The target is a hemerythrin-like domain-containing protein from unclassified Candidatus Epulonipiscium.

Target sequence: MIKWQDSYKVGIDMVDEQHKVLFDIVIQTEHILNQYAYDKYDSIIELLQKLKEYTIFHFEQEEEIMIKANYNKFFEHKVLHTDFIEKLEELVGGVDIQTDDEVIKNILIFLIEWLTEHILKVDKNMAKKISDI

Starting minibinder sequence: QSSSSLSKSAKRTFKYFLEYAKVKGAKEVLKDFADFLKKQGKTEALELLEEYLKNPEVDVEEYLEYIKDYLDDPEEFAEAMKDFVEQ

This is the structural model for those sequences.
């Protein structure tokens, strides 16, 4: 089950709030996927597109923070963001009304696992380093 | 002078440098980068950048895209950009 945890907070309020929004979109998508409605797929496709757009926005906001703080691993961090956006575009772009529910569920699990690992290993280190500047 | 295609890493570095400059302030970034290149002894790259700084009304993004075609070693220039940003 996909769940936000307070231990995911990295200590930058804007980043923490945006991370929660990303999780909320995924949770909402999973909730709709579990409904017994044949017309749910238009909503799922719309939510996946919203997730992609919000991820791009969120990464831009993090990158702006990194740049303004003179974070010395900005390029390394942005490579991870770029690689994930490319994967996200591939996964989301492949979803249509004929896509099997299990495929969509596996996409959501992949996205949350990637986000959680990125937050805990990369974003937390970024937030700690920036607080020491 | 066109040689082999730029590596994926170098293409990304040019793009990331443009994004960095937009956030930090394009004119200040280019001036500071010129100073950095001077310390590195990179005369050709410095000359190209100093020519741009004489006409500061040219868009930074347009200039950096233009300068790529005139570099003898675009991969080395990209490395200098990365080193400058992450120093």

All structures and binding effects here are predictions from modelled interfaces, not measurements.

## Mutant 1: Lys24Met

Lys24Met is predicted to bind far more loosely than the starting design, which remains the baseline. In the binder's first helix, Lys24 rests against target Ile67 and hydrogen-bonds to target Asn70. Methionine keeps a long chain but lacks the charged amine, and the mutant cannot be placed reliably, suggesting that this polar tip matters.

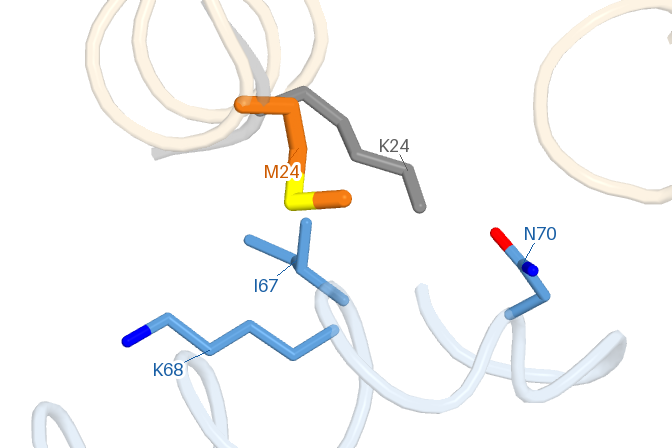
Lys24Met overlaid on the baseline pose near target Ile67, Lys68 and Asn70, with the old side chain gray, the new one orange and target residues blue. Dashes in these pictures mark polar contacts in a single prediction; the text counts only contacts that most of the models share.

## Mutant 2: Tyr16Phe

Against the target, Tyr16Phe is predicted to perform on par with the baseline and is not kept. Tyr16, in helix 1, lies against target Phe75, Lys78 and Val79 and hydrogen-bonds to Thr82. Phenylalanine touches the same residues without that bond, so the hydroxyl looks dispensable.

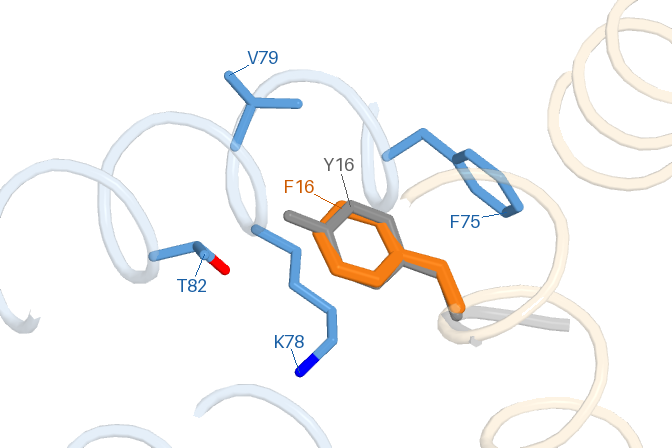
Tyr16Phe beside target Phe75, Lys78, Val79 and Thr82.

## Mutant 3: Tyr16Asp

There is reason to expect that Tyr16Asp makes binding much weaker, so tyrosine stays. No dependable pose emerges. Aspartate probably cannot fill the ring's space, and burying its charge beside target Phe75 and Val79 would be costly.

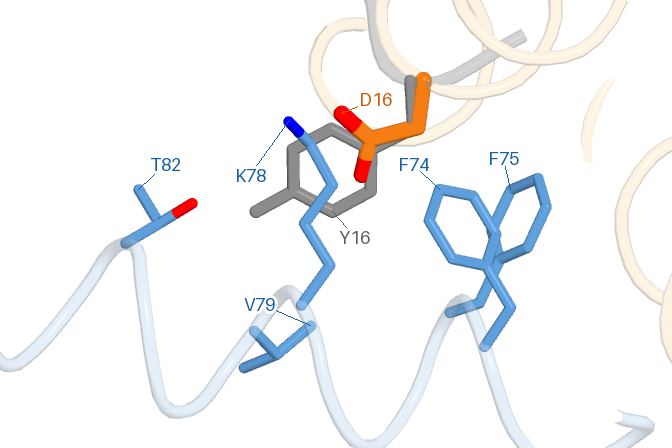
Tyr16Asp beside target Phe74, Phe75, Lys78, Val79 and Thr82.

## Mutant 4: Lys24Glu + Val85Tyr

Computed against the baseline, Lys24Glu + Val85Tyr is strongly negative for binding and is dropped. One replacement reverses the charge beside target Asn70; the other puts a large ring in helix 5, where valine meets target Phe75. The pose is uncertain, and this pair alone cannot show which is responsible.

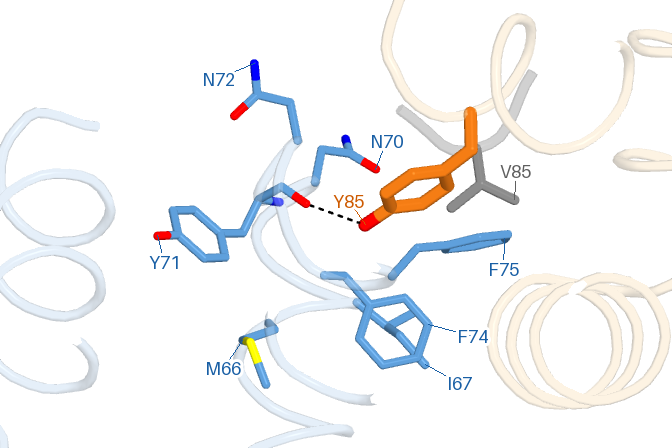
Val85Tyr with target residues including Ile67, Asn70, Phe74 and Phe75.

## Mutant 5: Glu86Lys

Given Glu86Lys, the model expects essentially unaltered binding, and the baseline stands. Binder Glu86, in helix 5, contacts target Asn72 and Phe75 and hydrogen-bonds to the Phe75 backbone. Lysine exchanges these for a salt bridge with target Glu76, apparently an even trade.

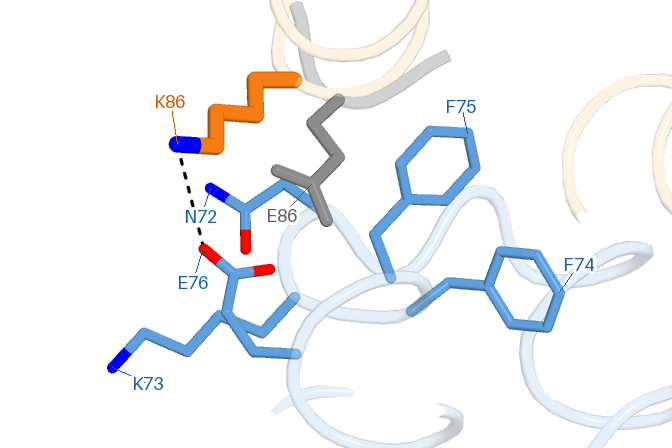
Glu86Lys beside target Asn72, Phe75 and Glu76.

## Mutant 6: Glu19Trp + Glu86Asp

The predicted effect of Glu19Trp + Glu86Asp is roughly neutral, and the pair is not adopted. In helix 1, Glu19 forms a salt bridge with target Lys78 but sits near the like-charged Glu63; tryptophan instead leans on target Glu64 and Phe74. Binder Asp86 keeps glutamate's contacts, adding target Lys73 and a hydrogen bond to the Phe74 backbone. A neutral pair can conceal opposing effects.

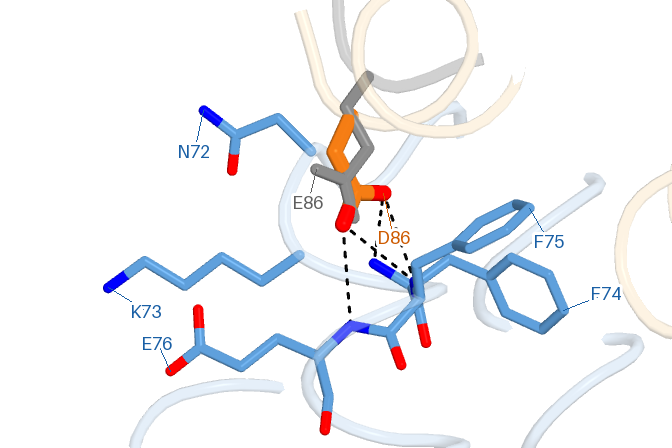
Glu86Asp beside target Asn72, Lys73, Phe74 and Phe75.

## Mutant 7: Phe17Glu

Phe17Glu is flagged in the model as probably much looser than the baseline and is discarded. Phe17, in helix 1, only grazes target Phe75, yet the mutant has no reliable pose. That contact hardly explains the loss; the ring may instead support the binder's own fold.

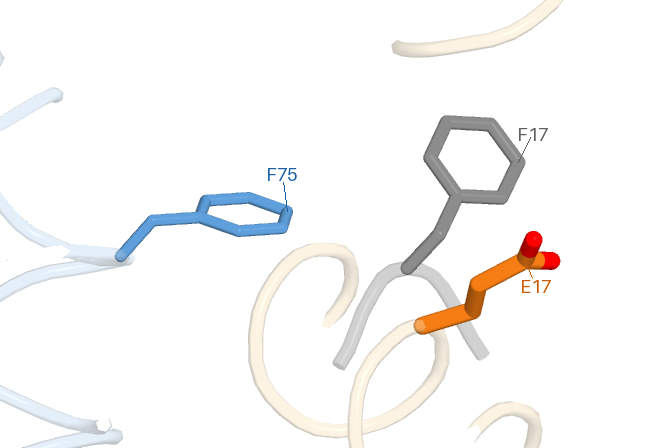
Phe17Glu overlaid on the baseline pose near target Phe75.

## Mutant 8: Tyr16Met

Tyr16Met is predicted to perform far worse against the target, leaving the baseline unchanged. Methionine still reaches target Phe75, Lys78 and Val79 but not Thr82, while binder Glu86 loses its Asn72 contact and its bond to the Phe75 backbone. Since phenylalanine is tolerated and aspartate is not, a rigid aromatic ring seems to be what seats this position.

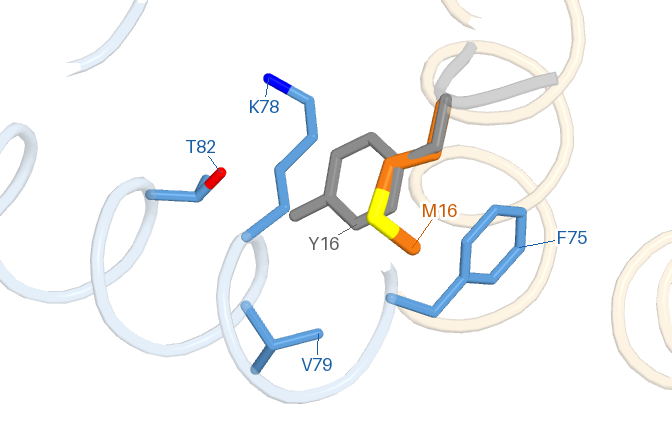
Tyr16Met beside target Phe75, Lys78, Val79 and Thr82.

## Mutant 9: Phe17His + Val85Ile

Phe17His + Val85Ile is expected to make binding much weaker, and neither is kept. Both original residues lie by target Phe75, and the mutant cannot be positioned with confidence. The more polar ring, the bulkier branched chain or both could be responsible.

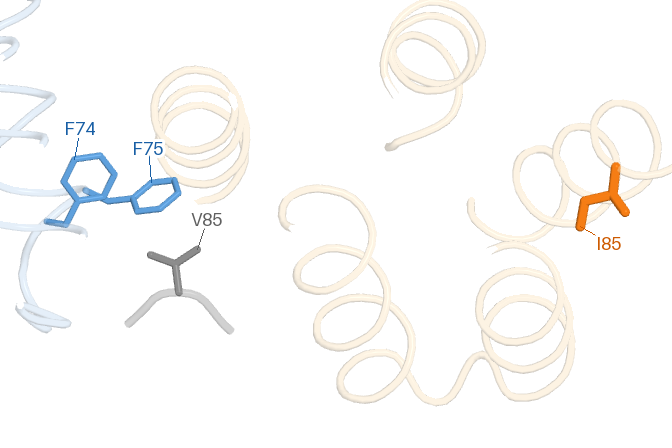
Val85Ile overlaid on the baseline pose near target Phe74 and Phe75.

## Mutant 10: Lys24Glu

For Lys24Glu alone, the computed outcome is strongly negative, so lysine stays. Again no trustworthy pose appears, and this replacement could by itself account for mutant 4. Neither glutamate nor methionine offers lysine's positive charge or its hydrogen-bond donor for target Asn70, a plausible shared cause.

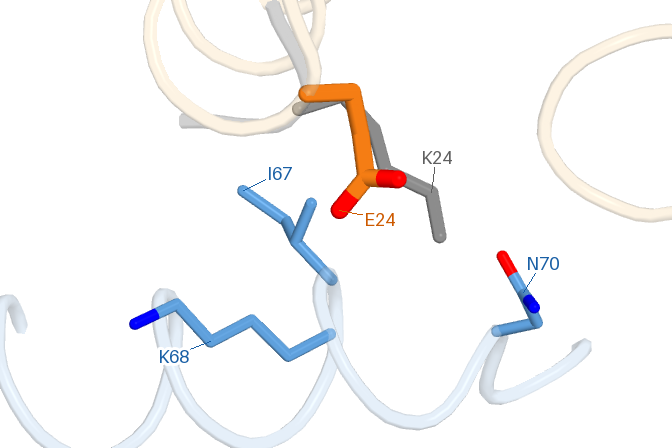
Lys24Glu beside target Ile67, Lys68 and Asn70.

## Mutant 11: Glu86Asp

Given Glu86Asp alone, the model expects improved binding, and this becomes the baseline. Aspartate retains the contacts with target Asn72 and Phe75, adds Lys73, and hydrogen-bonds to the backbone of Phe74 as well as Phe75. The shorter chain probably positions its carboxylate better against the backbone amides. By inference, Glu19Trp cancels this gain in mutant 6.

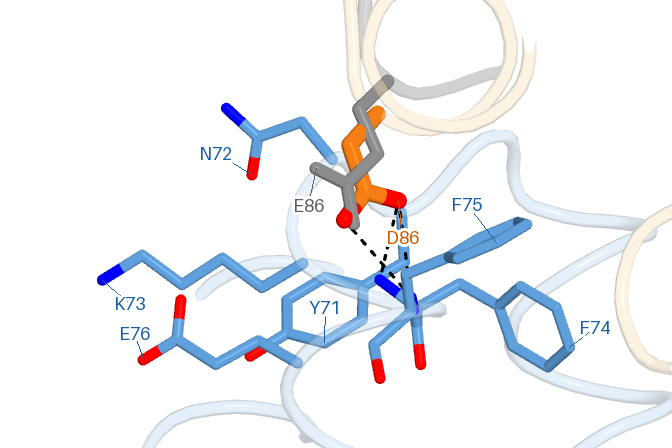
Glu86Asp beside the target stretch from Tyr71 to Glu76.

## Mutant 12: Ser5Glu

Ser5Glu has essentially no predicted effect on binding and is left out. Neither residue at this binder loop position makes lasting contact with the target, so the added charge has no evident partner.

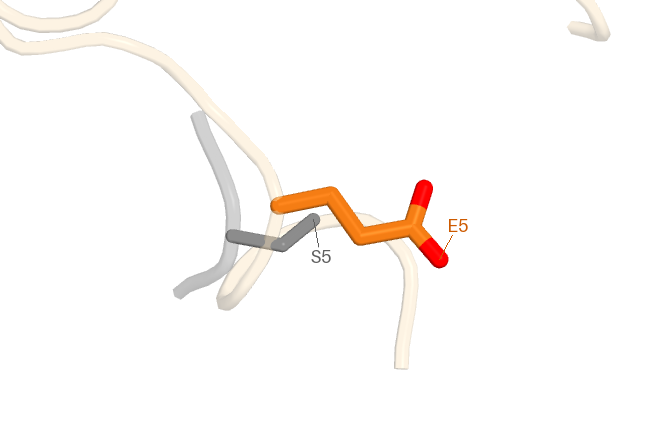
Ser5Glu, with no target residue near enough to draw.

## Mutant 13: Thr13Tyr

Thr13Tyr is predicted to bind more tightly and joins Asp86 in the baseline. Both side chains reach from helix 1 to target Phe75, but a ring may cover it more fully. Binder Asp86 also settles against target Phe74, so part of the benefit may be indirect.

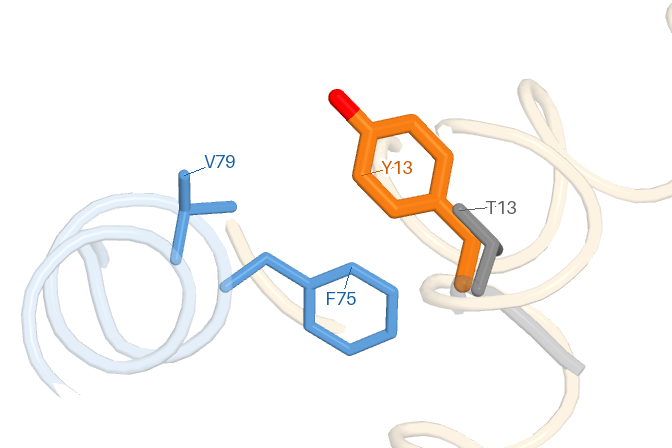
Thr13Tyr beside target Phe75 and Val79.

## Mutant 14: Lys27Asp

In the model, Lys27Asp performs on par with the baseline and is not carried forward. Neither side chain at this helix 2 position steadily engages the target, which may be why charge reversal is tolerated here, unlike at binder position 24.

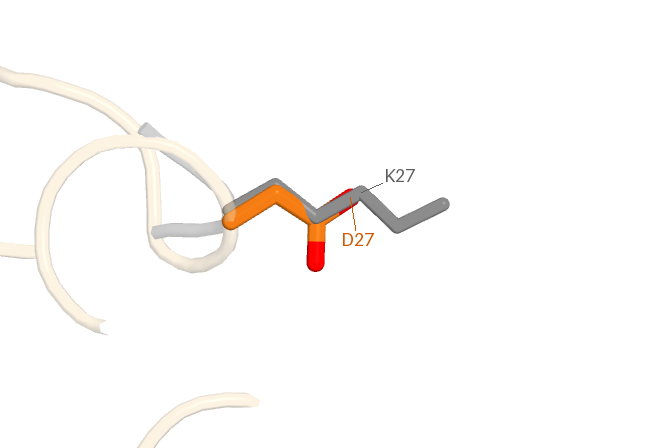
Lys27Asp, with no target residue within drawing range.

## Mutant 15: Leu46Ala + Leu64Phe

There is reason to expect that Leu46Ala + Leu64Phe makes binding stronger, and both enter the baseline. These positions, in binder helices 3 and 4, have no persistent target contact before or after, so contacts do not explain the gain. Shrinking one side chain and enlarging another might adjust the binder's internal packing, but neither can be credited alone.

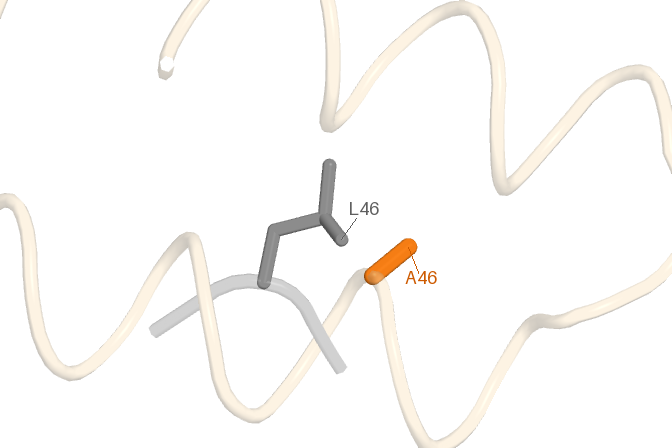
Leu46Ala, with the previous binder overlaid on the new pose and no target residue near enough to draw.

## Mutant 16: Tyr13Phe

Computed against the baseline, Tyr13Phe is about flat for binding, so tyrosine remains. Phenylalanine preserves the contact with target Phe75, which binder Met81 now also touches. As at position 16, the ring seems to matter more than the hydroxyl.

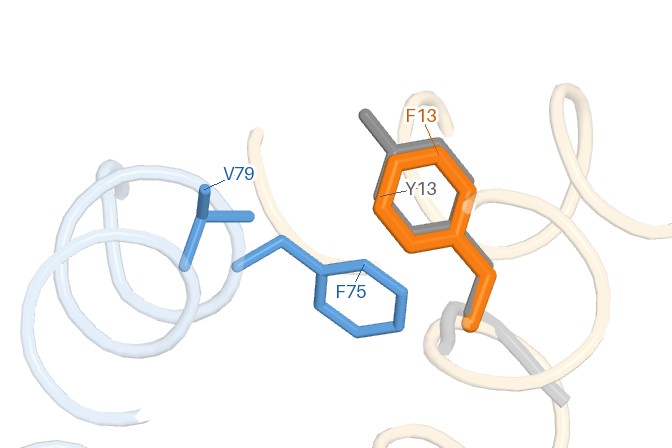
Tyr13Phe beside target Phe75 and Val79.

## Mutant 17: Arg12Ala

With Arg12Ala, the model expects greatly diminished binding, and arginine is retained. From helix 1, Arg12 lies against target Thr82 and forms salt bridges with target Asp83 and Glu86. Alanine reaches none of them, which probably explains the drop. Binder Tyr16 also loses a hydrogen bond to the target's Lys78 backbone, and binder Asp86 no longer rests against Phe74.

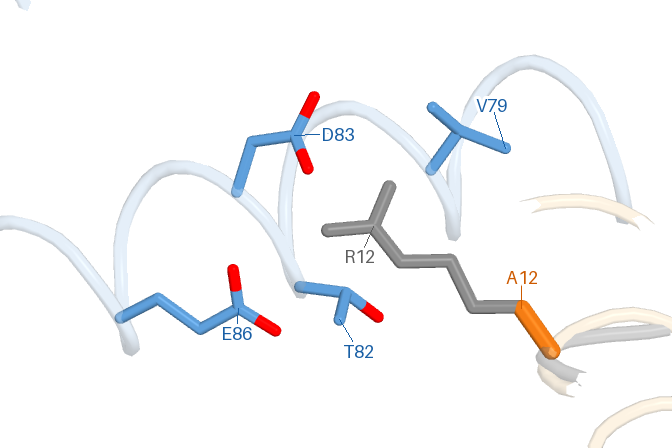
Arg12Ala beside target Val79, Thr82, Asp83 and Glu86.

## Mutant 18: Val85Leu

The predicted effect of Val85Leu is unfavorable, so valine stays. In the baseline, Val85 nestles against target Phe74 and Phe75, whereas leucine only brushes Phe75. Binder Tyr16 loses target Val79 and its Lys78 backbone bond, and binder Asp86 loses target Asn72. The longer chain seems to unsettle the wider interface.

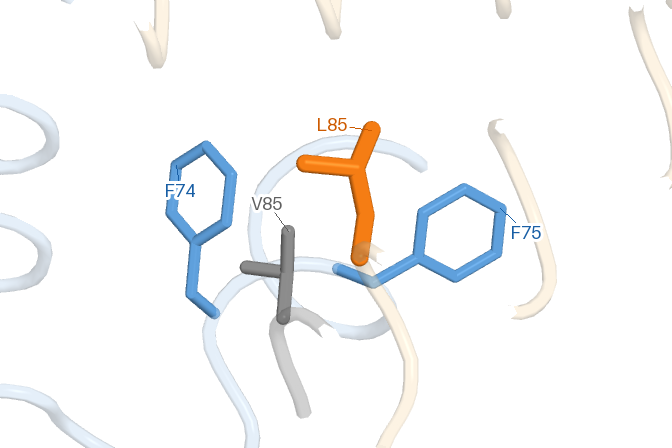
Val85Leu beside target Phe74 and Phe75.

## Mutant 19: Val85Met

Val85Met is predicted to bind far more loosely than the baseline and is set aside. Methionine touches target Phe75 but not Phe74, and binder Tyr16 and Asp86 lose the same contacts as with leucine. Hydrophobicity alone appears insufficient; valine's compact shape probably matters.

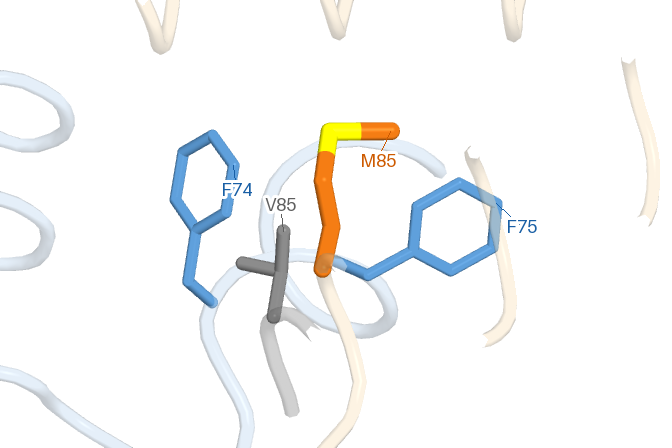
Val85Met beside target Phe74 and Phe75.

## What the target wants

The best design carries Thr13Tyr + Leu46Ala + Leu64Phe + Glu86Asp. It has a confidently modelled interface and is predicted to bind far better than the start.

Final sequence: QSSSSLSKSAKRYFKYFLEYAKVKGAKEVLKDFADFLKKQGKTEAAELLEEYLKNPEVDVEEYFEYIKDYLDDPEEFAEAMKDFVDQ

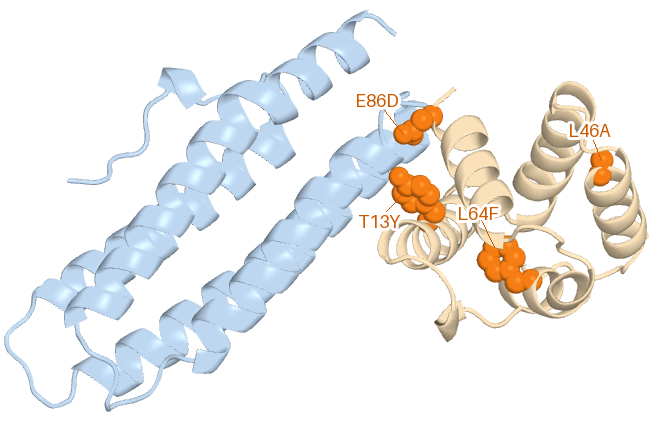
The final complex, with the target pale blue, the binder pale orange and side chains that differ from the start as orange spheres.

The predictions favor a binder whose helices 1 and 5 close around target Phe75, with tyrosine or phenylalanine at positions 13 and 16, a compact valine at 85, and aspartate at 86 to hydrogen-bond with the target backbone from Phe74 to Glu76. On either side, they favor Arg12 facing target Asp83 and Glu86, and Lys24 facing target Ile67 and Asn70. They also support keeping binder Phe17 and probably Glu19, and taking Ala46 and Phe64 together.

In the binder, the predictions argue against removing the ring at 16, losing the basic side chains at 12 or 24, placing an acid at 17, and lengthening the side chain at 85.